User: The target is a DUF3168 domain-containing protein from Bacillota.

Target sequence: MNVLDKVYEVLGDKGAKLGFMPDEPDKMTGIFEYQASPLVHSFSGSDIVQNVQVRCRGATDEIAYQAAKSAVMALDRYHDDEVSILQNSAILDIGRDSKMRQEYTVNFTIRRY

Starting minibinder: HSHLSPEEADRLYRAIVERLEQIVRENPDDSDPAYVARRLIERLQEKRSDFYLRDLGRQYLPQ

A model of the two together, with the target as the first chain:
Amino acid sequence: MNVLDKVYEVLGDKGAKLGFMPDEPDKMTGIFEYQASPLVHSFSGSDIVQNVQVRCRGATDEIAYQAAKSAVMALDRYHDDEVSILQNSAILDIGRDSKMRQEYTVNFTIRRY
Amino acid sequence: HSHLSPEEADRLYRAIVERLEQIVRENPDDSDPAYVARRLIERLQEKRSDFYLRDLGRQYLPQ
């Protein structure tokens, strides 16, 4: 199972992109797999921890922040028979891009079954 | 809830910046981790509340 595809499905935002952020439209959400800190491995084979970063862009602060809040509402504490997802950061203000669009990022930890 | 001492805050700040700079070096193709890391370094020059530092430390540093 592809972790990014699963996060996309749970997020429910048909406009979100996996692995990249196109320059248009101004309101855009990107979903990225990454490792923020050194991985802590259990010696048991059952502890698979994957990290996903959701980056939300909007023409205004309110648009970008509401997109980030919606991502948290959809993803935090989500679970089913395939995954469980937990928010791993606050909604982080990363400032404005070169077109003065506001961006927020929020990170999630995914455990796979 | 509890405040960081000035020494704790400075130590945490330096550790976070070091880790973010490592992410930038490890991802020279301007991948999303490097992009976000660069933006966070810039924001840390402007914002160092105890909450912000603790949240970034929890995410970016080993515990």

All structures and outcomes here are computed predictions, and none is measured.

The first mutant is D32N. In helix 2 of the binder, D32 rests against the target's F32 and forms a salt bridge with its R55. What does the swap do?

Expert: The modelled interface improves greatly, and this mutant becomes the parent sequence, the design on which further swaps are made. N32 stays against target F32 and hydrogen bonds to Q53 and R55. An amide can both donate and accept hydrogen bonds, which may suit this site better than a charge does. Elsewhere, binder Y60 gains a hydrogen bond to target Y34, while binder R43 loses one to the backbone of target D93.

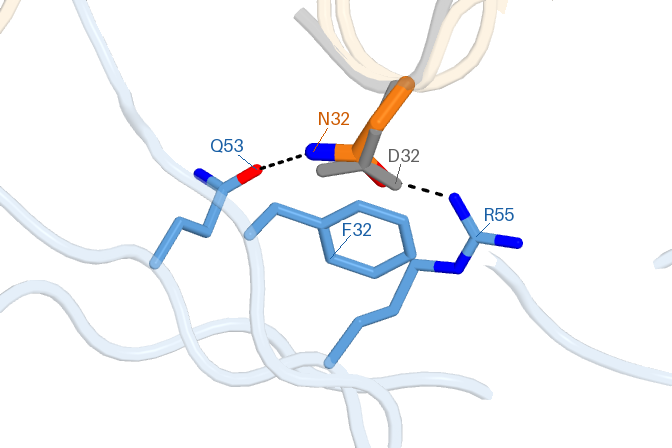
D32N is shown with the old side chain in gray, the new one in orange and target F32, Q53 and R55 in blue. Only one of the repeated predictions is pictured each time, with dashes for its possible hydrogen bonds; the text follows the consensus of the predictions, so the two can differ.

User: Binder A15, in helix 1, has no lasting contact with the target. What happens with A15E?

Expert: The modelled interface is essentially unchanged, so A15 stays. The glutamate finds no steady partner on the target either. Binder R19 picks up a contact with target P38, and binder R58 a hydrogen bond to target N88, without evident benefit.

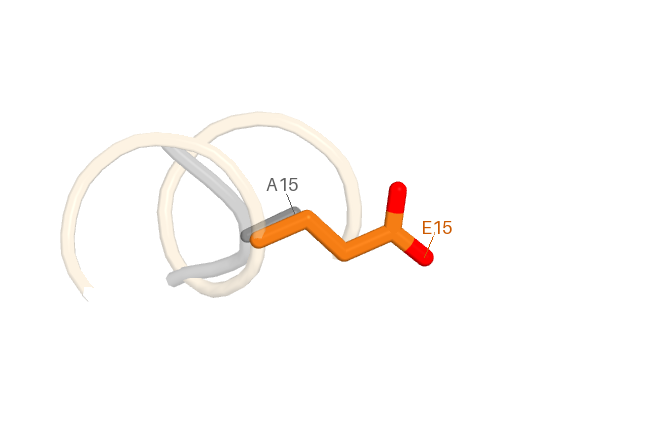
A15E is shown, with no target residue near enough to draw.

User: V36 in binder helix 2 sits against target I94 and T105. How does V36L fare?

Expert: The modelled interface deteriorates sharply, and the swap is dropped. The mutant has no reliable placement on the target, so its contacts cannot be read. Leucine is also hydrophobic but reaches farther and branches differently, which suggests that this spot needs valine's compact shape.

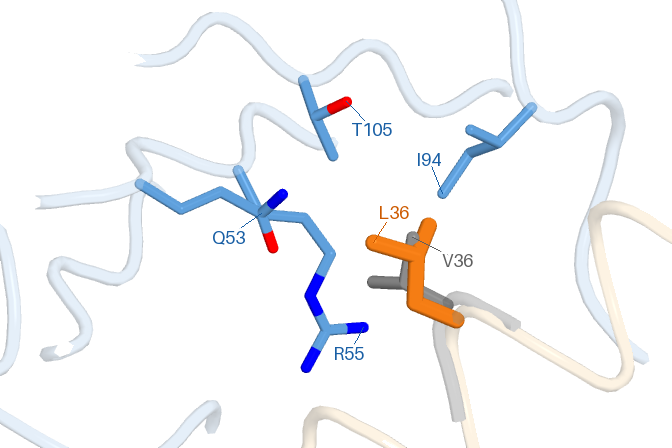
V36L is shown with target Q53, R55, I94 and T105.

User: What about Y35F? This helix 2 tyrosine lies against target R55 and E103 and hydrogen bonds to E103.

Expert: There is a large deterioration in the modelled interface, and Y35 is kept. The prediction no longer settles on a bound arrangement. Phenylalanine retains the ring and lacks only the hydroxyl, so the hydrogen bond to target E103 is probably an important anchor.

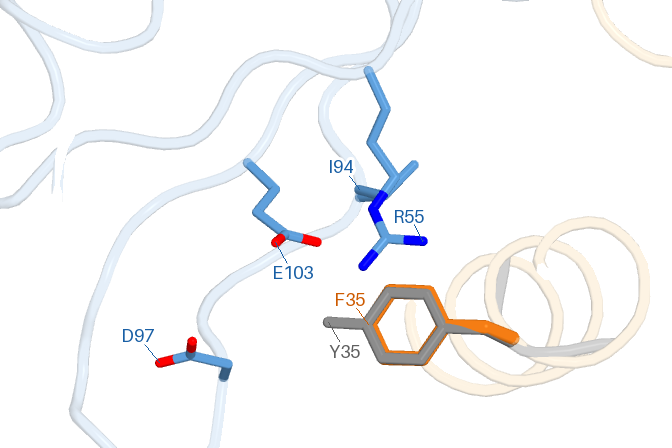
Y35F is shown with target R55, I94, D97 and E103.

User: V36E puts an acid where the binder's valine meets target I94 and T105. What follows?

Expert: The modelled interface deteriorates badly, and the parent sequence stands. No dependable complex is predicted. Glutamate is longer than valine, and burying its charge beside the target's hydrophobic I94 would likely be costly.

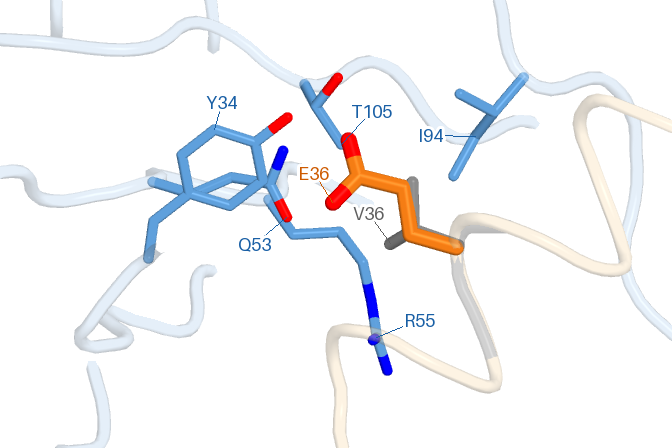
V36E is laid onto the parent's pose, with target Y34, Q53, R55, I94 and T105.

User: And V36F, with an aromatic ring replacing that same valine beside target I94 and T105?

Expert: A steep deterioration of the modelled interface leaves V36 in place. Where the binder would sit is uncertain. Taken with leucine and glutamate, this suggests that the space is too tight for a larger side chain, whether hydrophobic or charged.

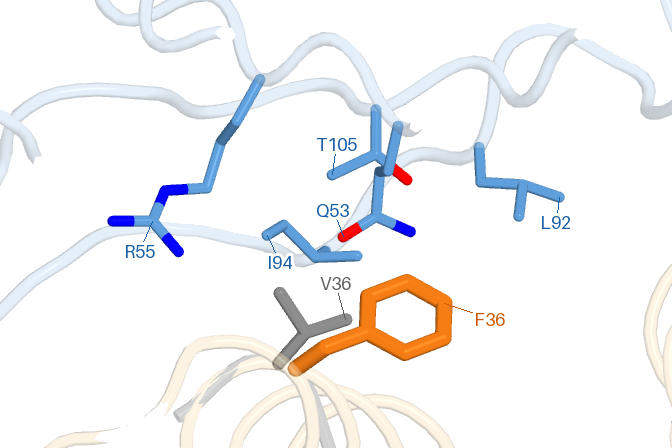
V36F is shown with target Q53, R55, L92, I94 and T105.

User: One turn along helix 2, binder L40 touches target I94. What does L40F do?

Expert: The modelled interface improves, and L40F joins D32N in the parent sequence. F40 contacts target L92 as well as I94, and binder D55 now meets L92 too. The flat ring seems to cover this hydrophobic patch on the target's strand more fully than leucine does.

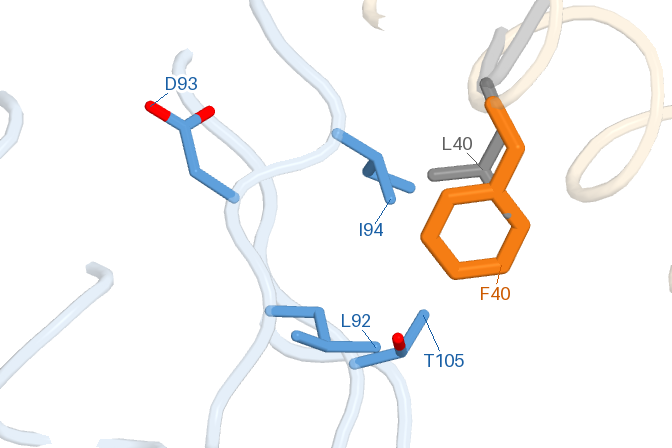
L40F is shown with target L92, D93, I94 and T105.

User: In binder helix 3, L56 only grazes target L92. How does L56V turn out?

Expert: It makes the modelled interface deteriorate severely, so L56 remains. The binder cannot be placed with confidence, and so light a contact hardly explains that. Valine is shorter and less suited to helices, so it may disturb helix 3 or its packing within the binder.

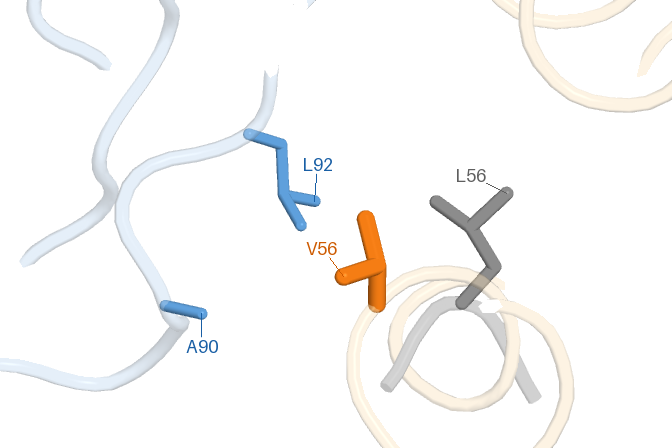
L56V is laid onto the parent's pose, with target A90 and L92.

User: Binder F51, also in helix 3, leans on target A90. What about F51M?

Expert: The modelled interface holds about level, and the swap is not carried forward. M51 makes no persistent contact with the target, which implies that the ring's contact with target A90 contributes little.

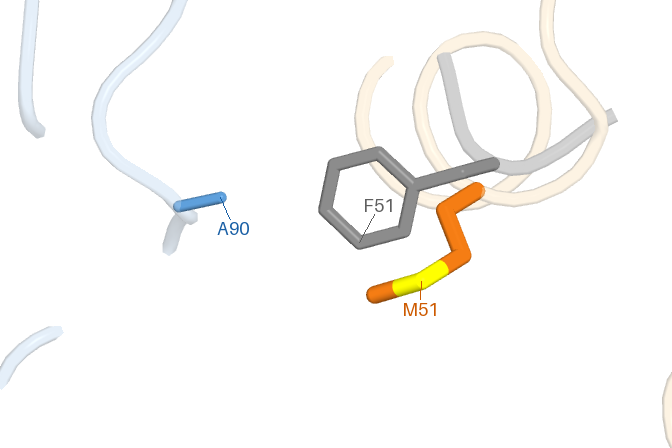
F51M is shown with target A90.

User: R39 in binder helix 2 hydrogen bonds to the backbone of target I94, G95 and R96, lies against I94 and R96, and forms a salt bridge with E103. What is the effect of R39E?

Expert: The modelled interface deteriorates heavily, and R39 is retained. No trustworthy binding position emerges. Glutamate cannot donate hydrogen bonds to backbone carbonyls as arginine does, and it would face the like charge of target E103. Both probably matter, though this swap cannot separate them.

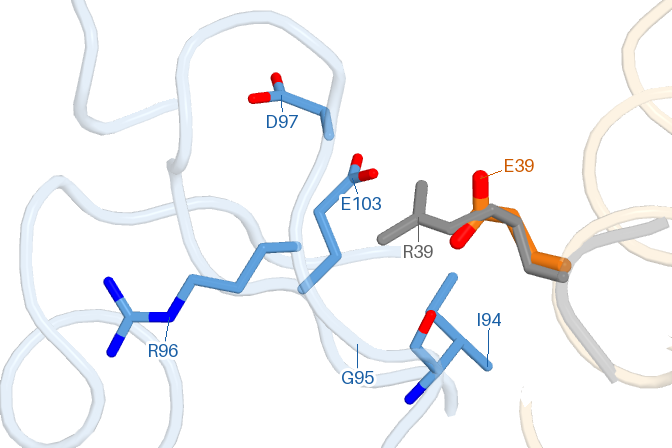
R39E is laid onto the parent's pose, with target I94, G95, R96, D97 and E103.

User: Binder N32 touches target F32 and hydrogen bonds to Q53 and R55. How does N32E compare?

Expert: The deterioration in the modelled interface is large, so the parent sequence keeps N32. The predicted complex is too uncertain to show new contacts. Although glutamate could in principle pair with target R55, this result and the starting aspartate both suggest that an acid suits the site less well than an amide.

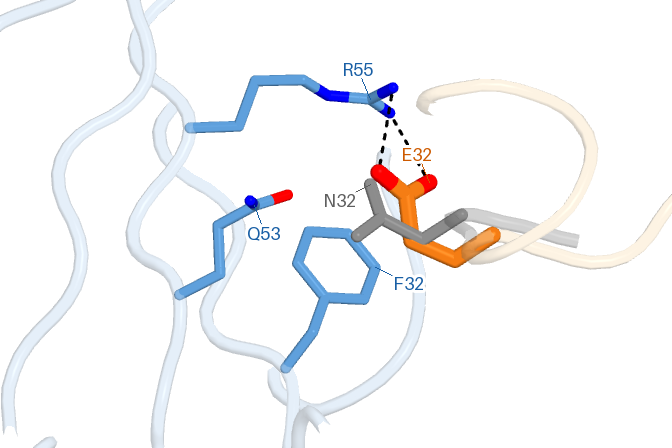
N32E is shown with target F32, Q53 and R55.

User: N32Q lengthens the binder's amide beside target F32, Q53 and R55. What comes of that?

Expert: There is no appreciable change in the modelled interface, and N32 stays. Q32 preserves the contact with target F32 and the hydrogen bonds to Q53 and R55, and also rests against R55. Glutamine is about the size of glutamate, so the trouble with N32E is probably its charge and lack of a hydrogen bond donor, rather than its length.

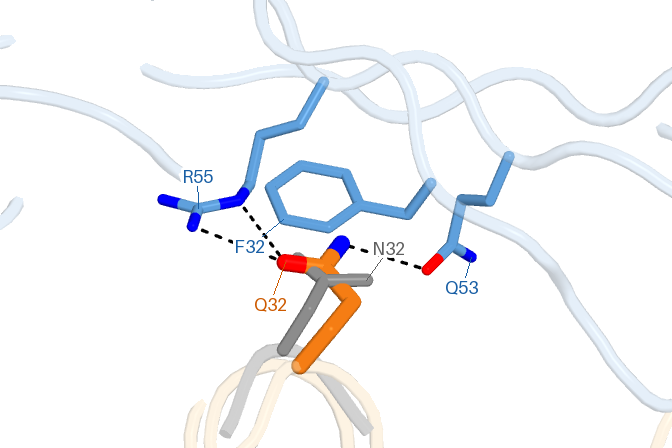
N32Q is shown with target F32, Q53 and R55.

User: Binder F40 covers target L92 and I94. What happens with F40D?

Expert: The modelled interface deteriorates drastically, and the swap is discarded. The binder finds no well-defined place on the target. Aspartate removes the ring's broad surface and brings a charge to a hydrophobic patch, which likely accounts for the loss.

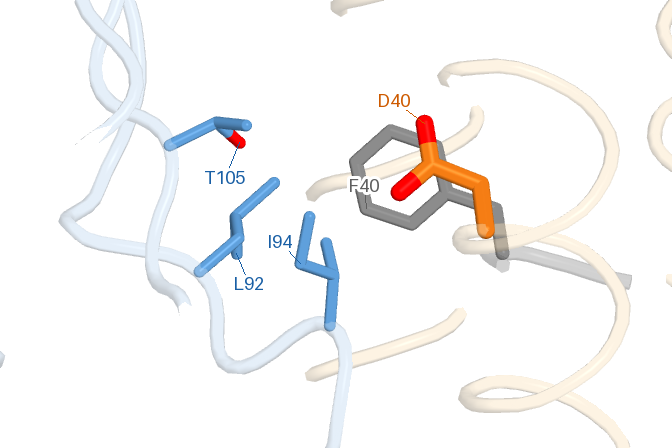
F40D is laid onto the parent's pose, with target L92, I94 and T105.

User: And F40W, which enlarges the binder's ring over target L92 and I94?

Expert: Here too the modelled interface deteriorates greatly, so F40 remains. W40 still contacts target L92 and I94. However, binder V36 loses touch with target T105, and binder Y52 loses its hydrogen bond to the backbone of target D93, while binder R43 gains one there. The bulkier ring may shift its neighbours out of position, suggesting that phenylalanine is near the size limit.

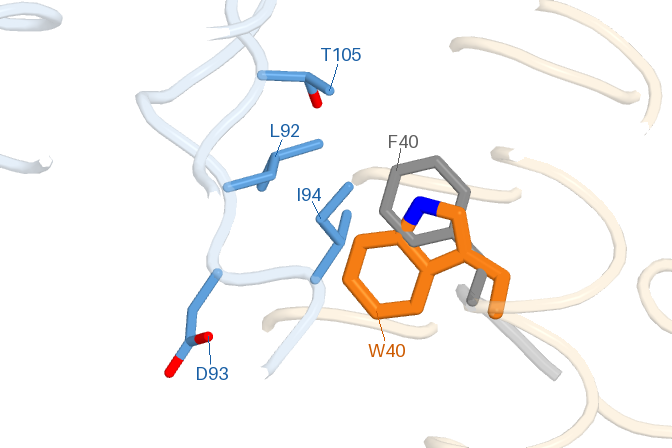
F40W is shown with target L92, D93, I94 and T105.

User: N32K replaces the binder's amide next to target F32, Q53 and R55 with a positive charge. How does it fare?

Expert: The modelled interface suffers a major deterioration, and N32 is kept. No bound arrangement is predicted with confidence. Lysine may be repelled by target R55, and its side chain cannot accept a hydrogen bond from it. Among the residues tried here, the neutral amides do better than either charge.

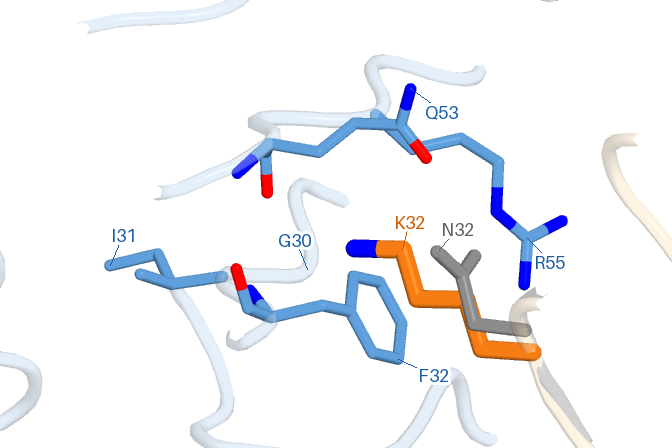
N32K is laid onto the parent's pose, with target G30, I31, F32, Q53 and R55.

User: In binder helix 1, R19 hydrogen bonds to the backbone of target A36 and touches P38. What does R19E do?

Expert: It leaves the modelled interface much as it is, and the parent sequence keeps R19. E19 has no steady partner on the target. Binder Y60 loses contact with target A36, while binder Q59 gains a hydrogen bond between its backbone and that of target S37. Tolerance of a charge reversal suggests that the arginine's contacts are dispensable.

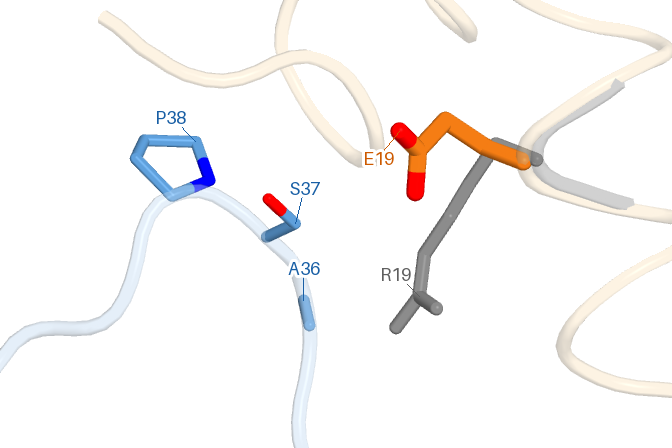
R19E is shown with target A36, S37 and P38.

User: Q59 in binder helix 3 touches target S89, hydrogen bonds to N107 and has a backbone hydrogen bond with S37. What about Q59R?

Expert: This swap improves the modelled interface and enters the parent sequence alongside D32N and L40F. R59 lies against target S89 and L92, and hydrogen bonds to S89, T105 and the backbones of A90 and T105. Arginine's reach and multiple donors probably let it engage these uncharged polar groups together. Elsewhere, binder L56 settles against target L92 and binder R43 against target G95, while binder R58 and Y60 lose their hydrogen bonds to the target's N88 backbone and Y34, respectively.

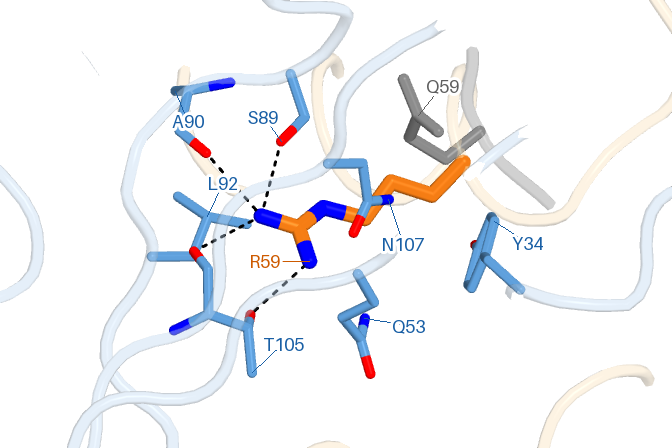
Q59R is shown with target Y34, Q53, S89, A90, L92, T105 and N107.

User: Binder I16, in helix 1, makes no sustained contact with the target. How does I16L turn out?

Expert: The modelled interface deteriorates steeply, so I16 stays. The binder's position becomes uncertain, which target contacts do not explain. Isoleucine's shape may matter for packing the binder's own helices together.

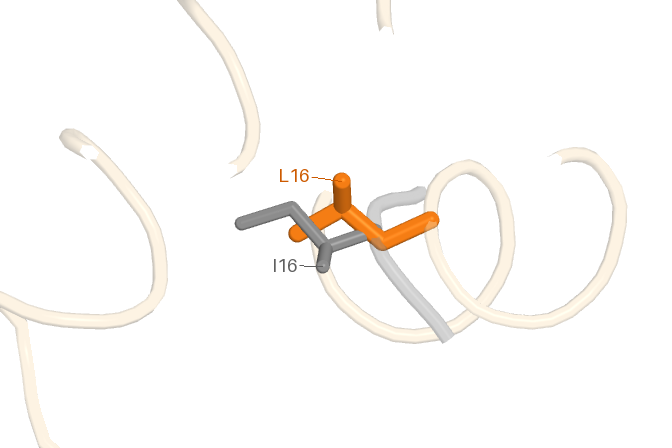
I16L is shown, with no target residue near enough to draw.

User: S2 lies in a loop at the binder's N terminus, also without a steady target contact. What happens with S2P?

Expert: A large deterioration of the modelled interface follows, and S2 is retained. P2 has no lasting target contact either, and binder R43 loses its contact with target G95. That small, distant change does not explain an effect of this size.

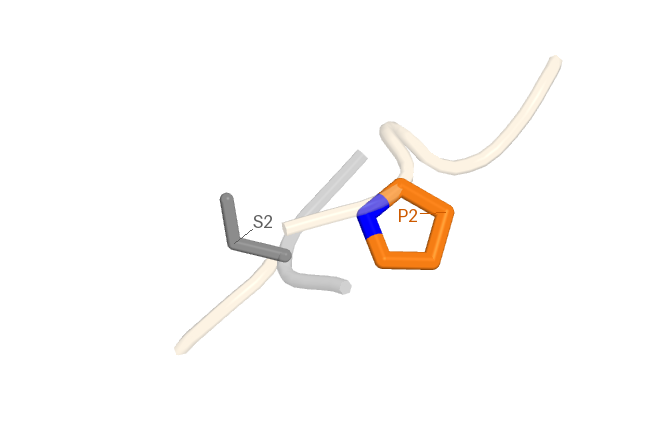
S2P is shown with the parent laid onto the mutant's pose and no target residue near enough to draw.

User: Which design comes out best overall, and what does this target want from a binder?

Expert: The best is D32N/L40F/Q59R, whose modelled interface is greatly improved over the start and is predicted with confidence.

Final sequence: HSHLSPEEADRLYRAIVERLEQIVRENPDDSNPAYVARRFIERLQEKRSDFYLRDLGRRYLPQ

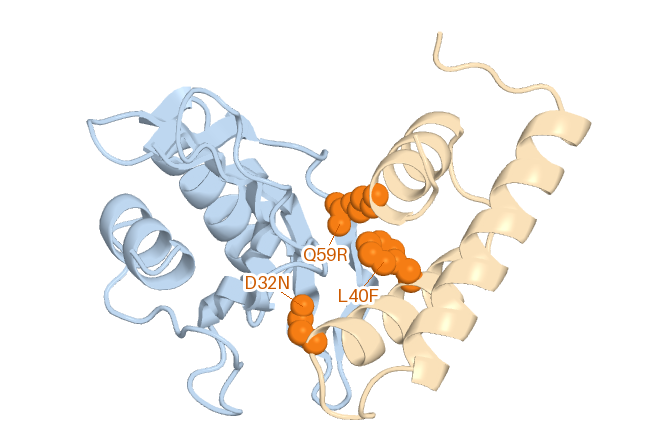
The whole final complex is shown with the target in pale blue, the binder in pale orange and the D32N/L40F/Q59R side chains as orange spheres.

The predictions favor a binder that sets helices 2 and 3 against the target's strands and the loop holding S89 and A90. In helix 2, they favor a neutral amide, asparagine or glutamine, at position 32 for target Q53 and R55, and a tyrosine at 35 whose hydroxyl reaches target E103. Position 36 does best with a compact valine against target T105, 39 with an arginine for target E103 and the backbone from I94 to R96, and 40 with a phenylalanine over target L92 and I94.

In helix 3, they favor leucine at 56 beside target L92 and arginine at 59 for target S89, A90 and T105. Binder R43, Y52 and D55 also contact the target between S89 and G95, but no swap tests them. Binder positions 15, 19 and 51 each tolerate the one swap tried.

On the binder, the predictions argue against a charge at 32, loss of the hydroxyl at 35, larger side chains at 36, an acid at 39 or 40, tryptophan at 40 and valine at 56. They also disfavor I16L and S2P, so a position that does not touch the target is not necessarily free to change.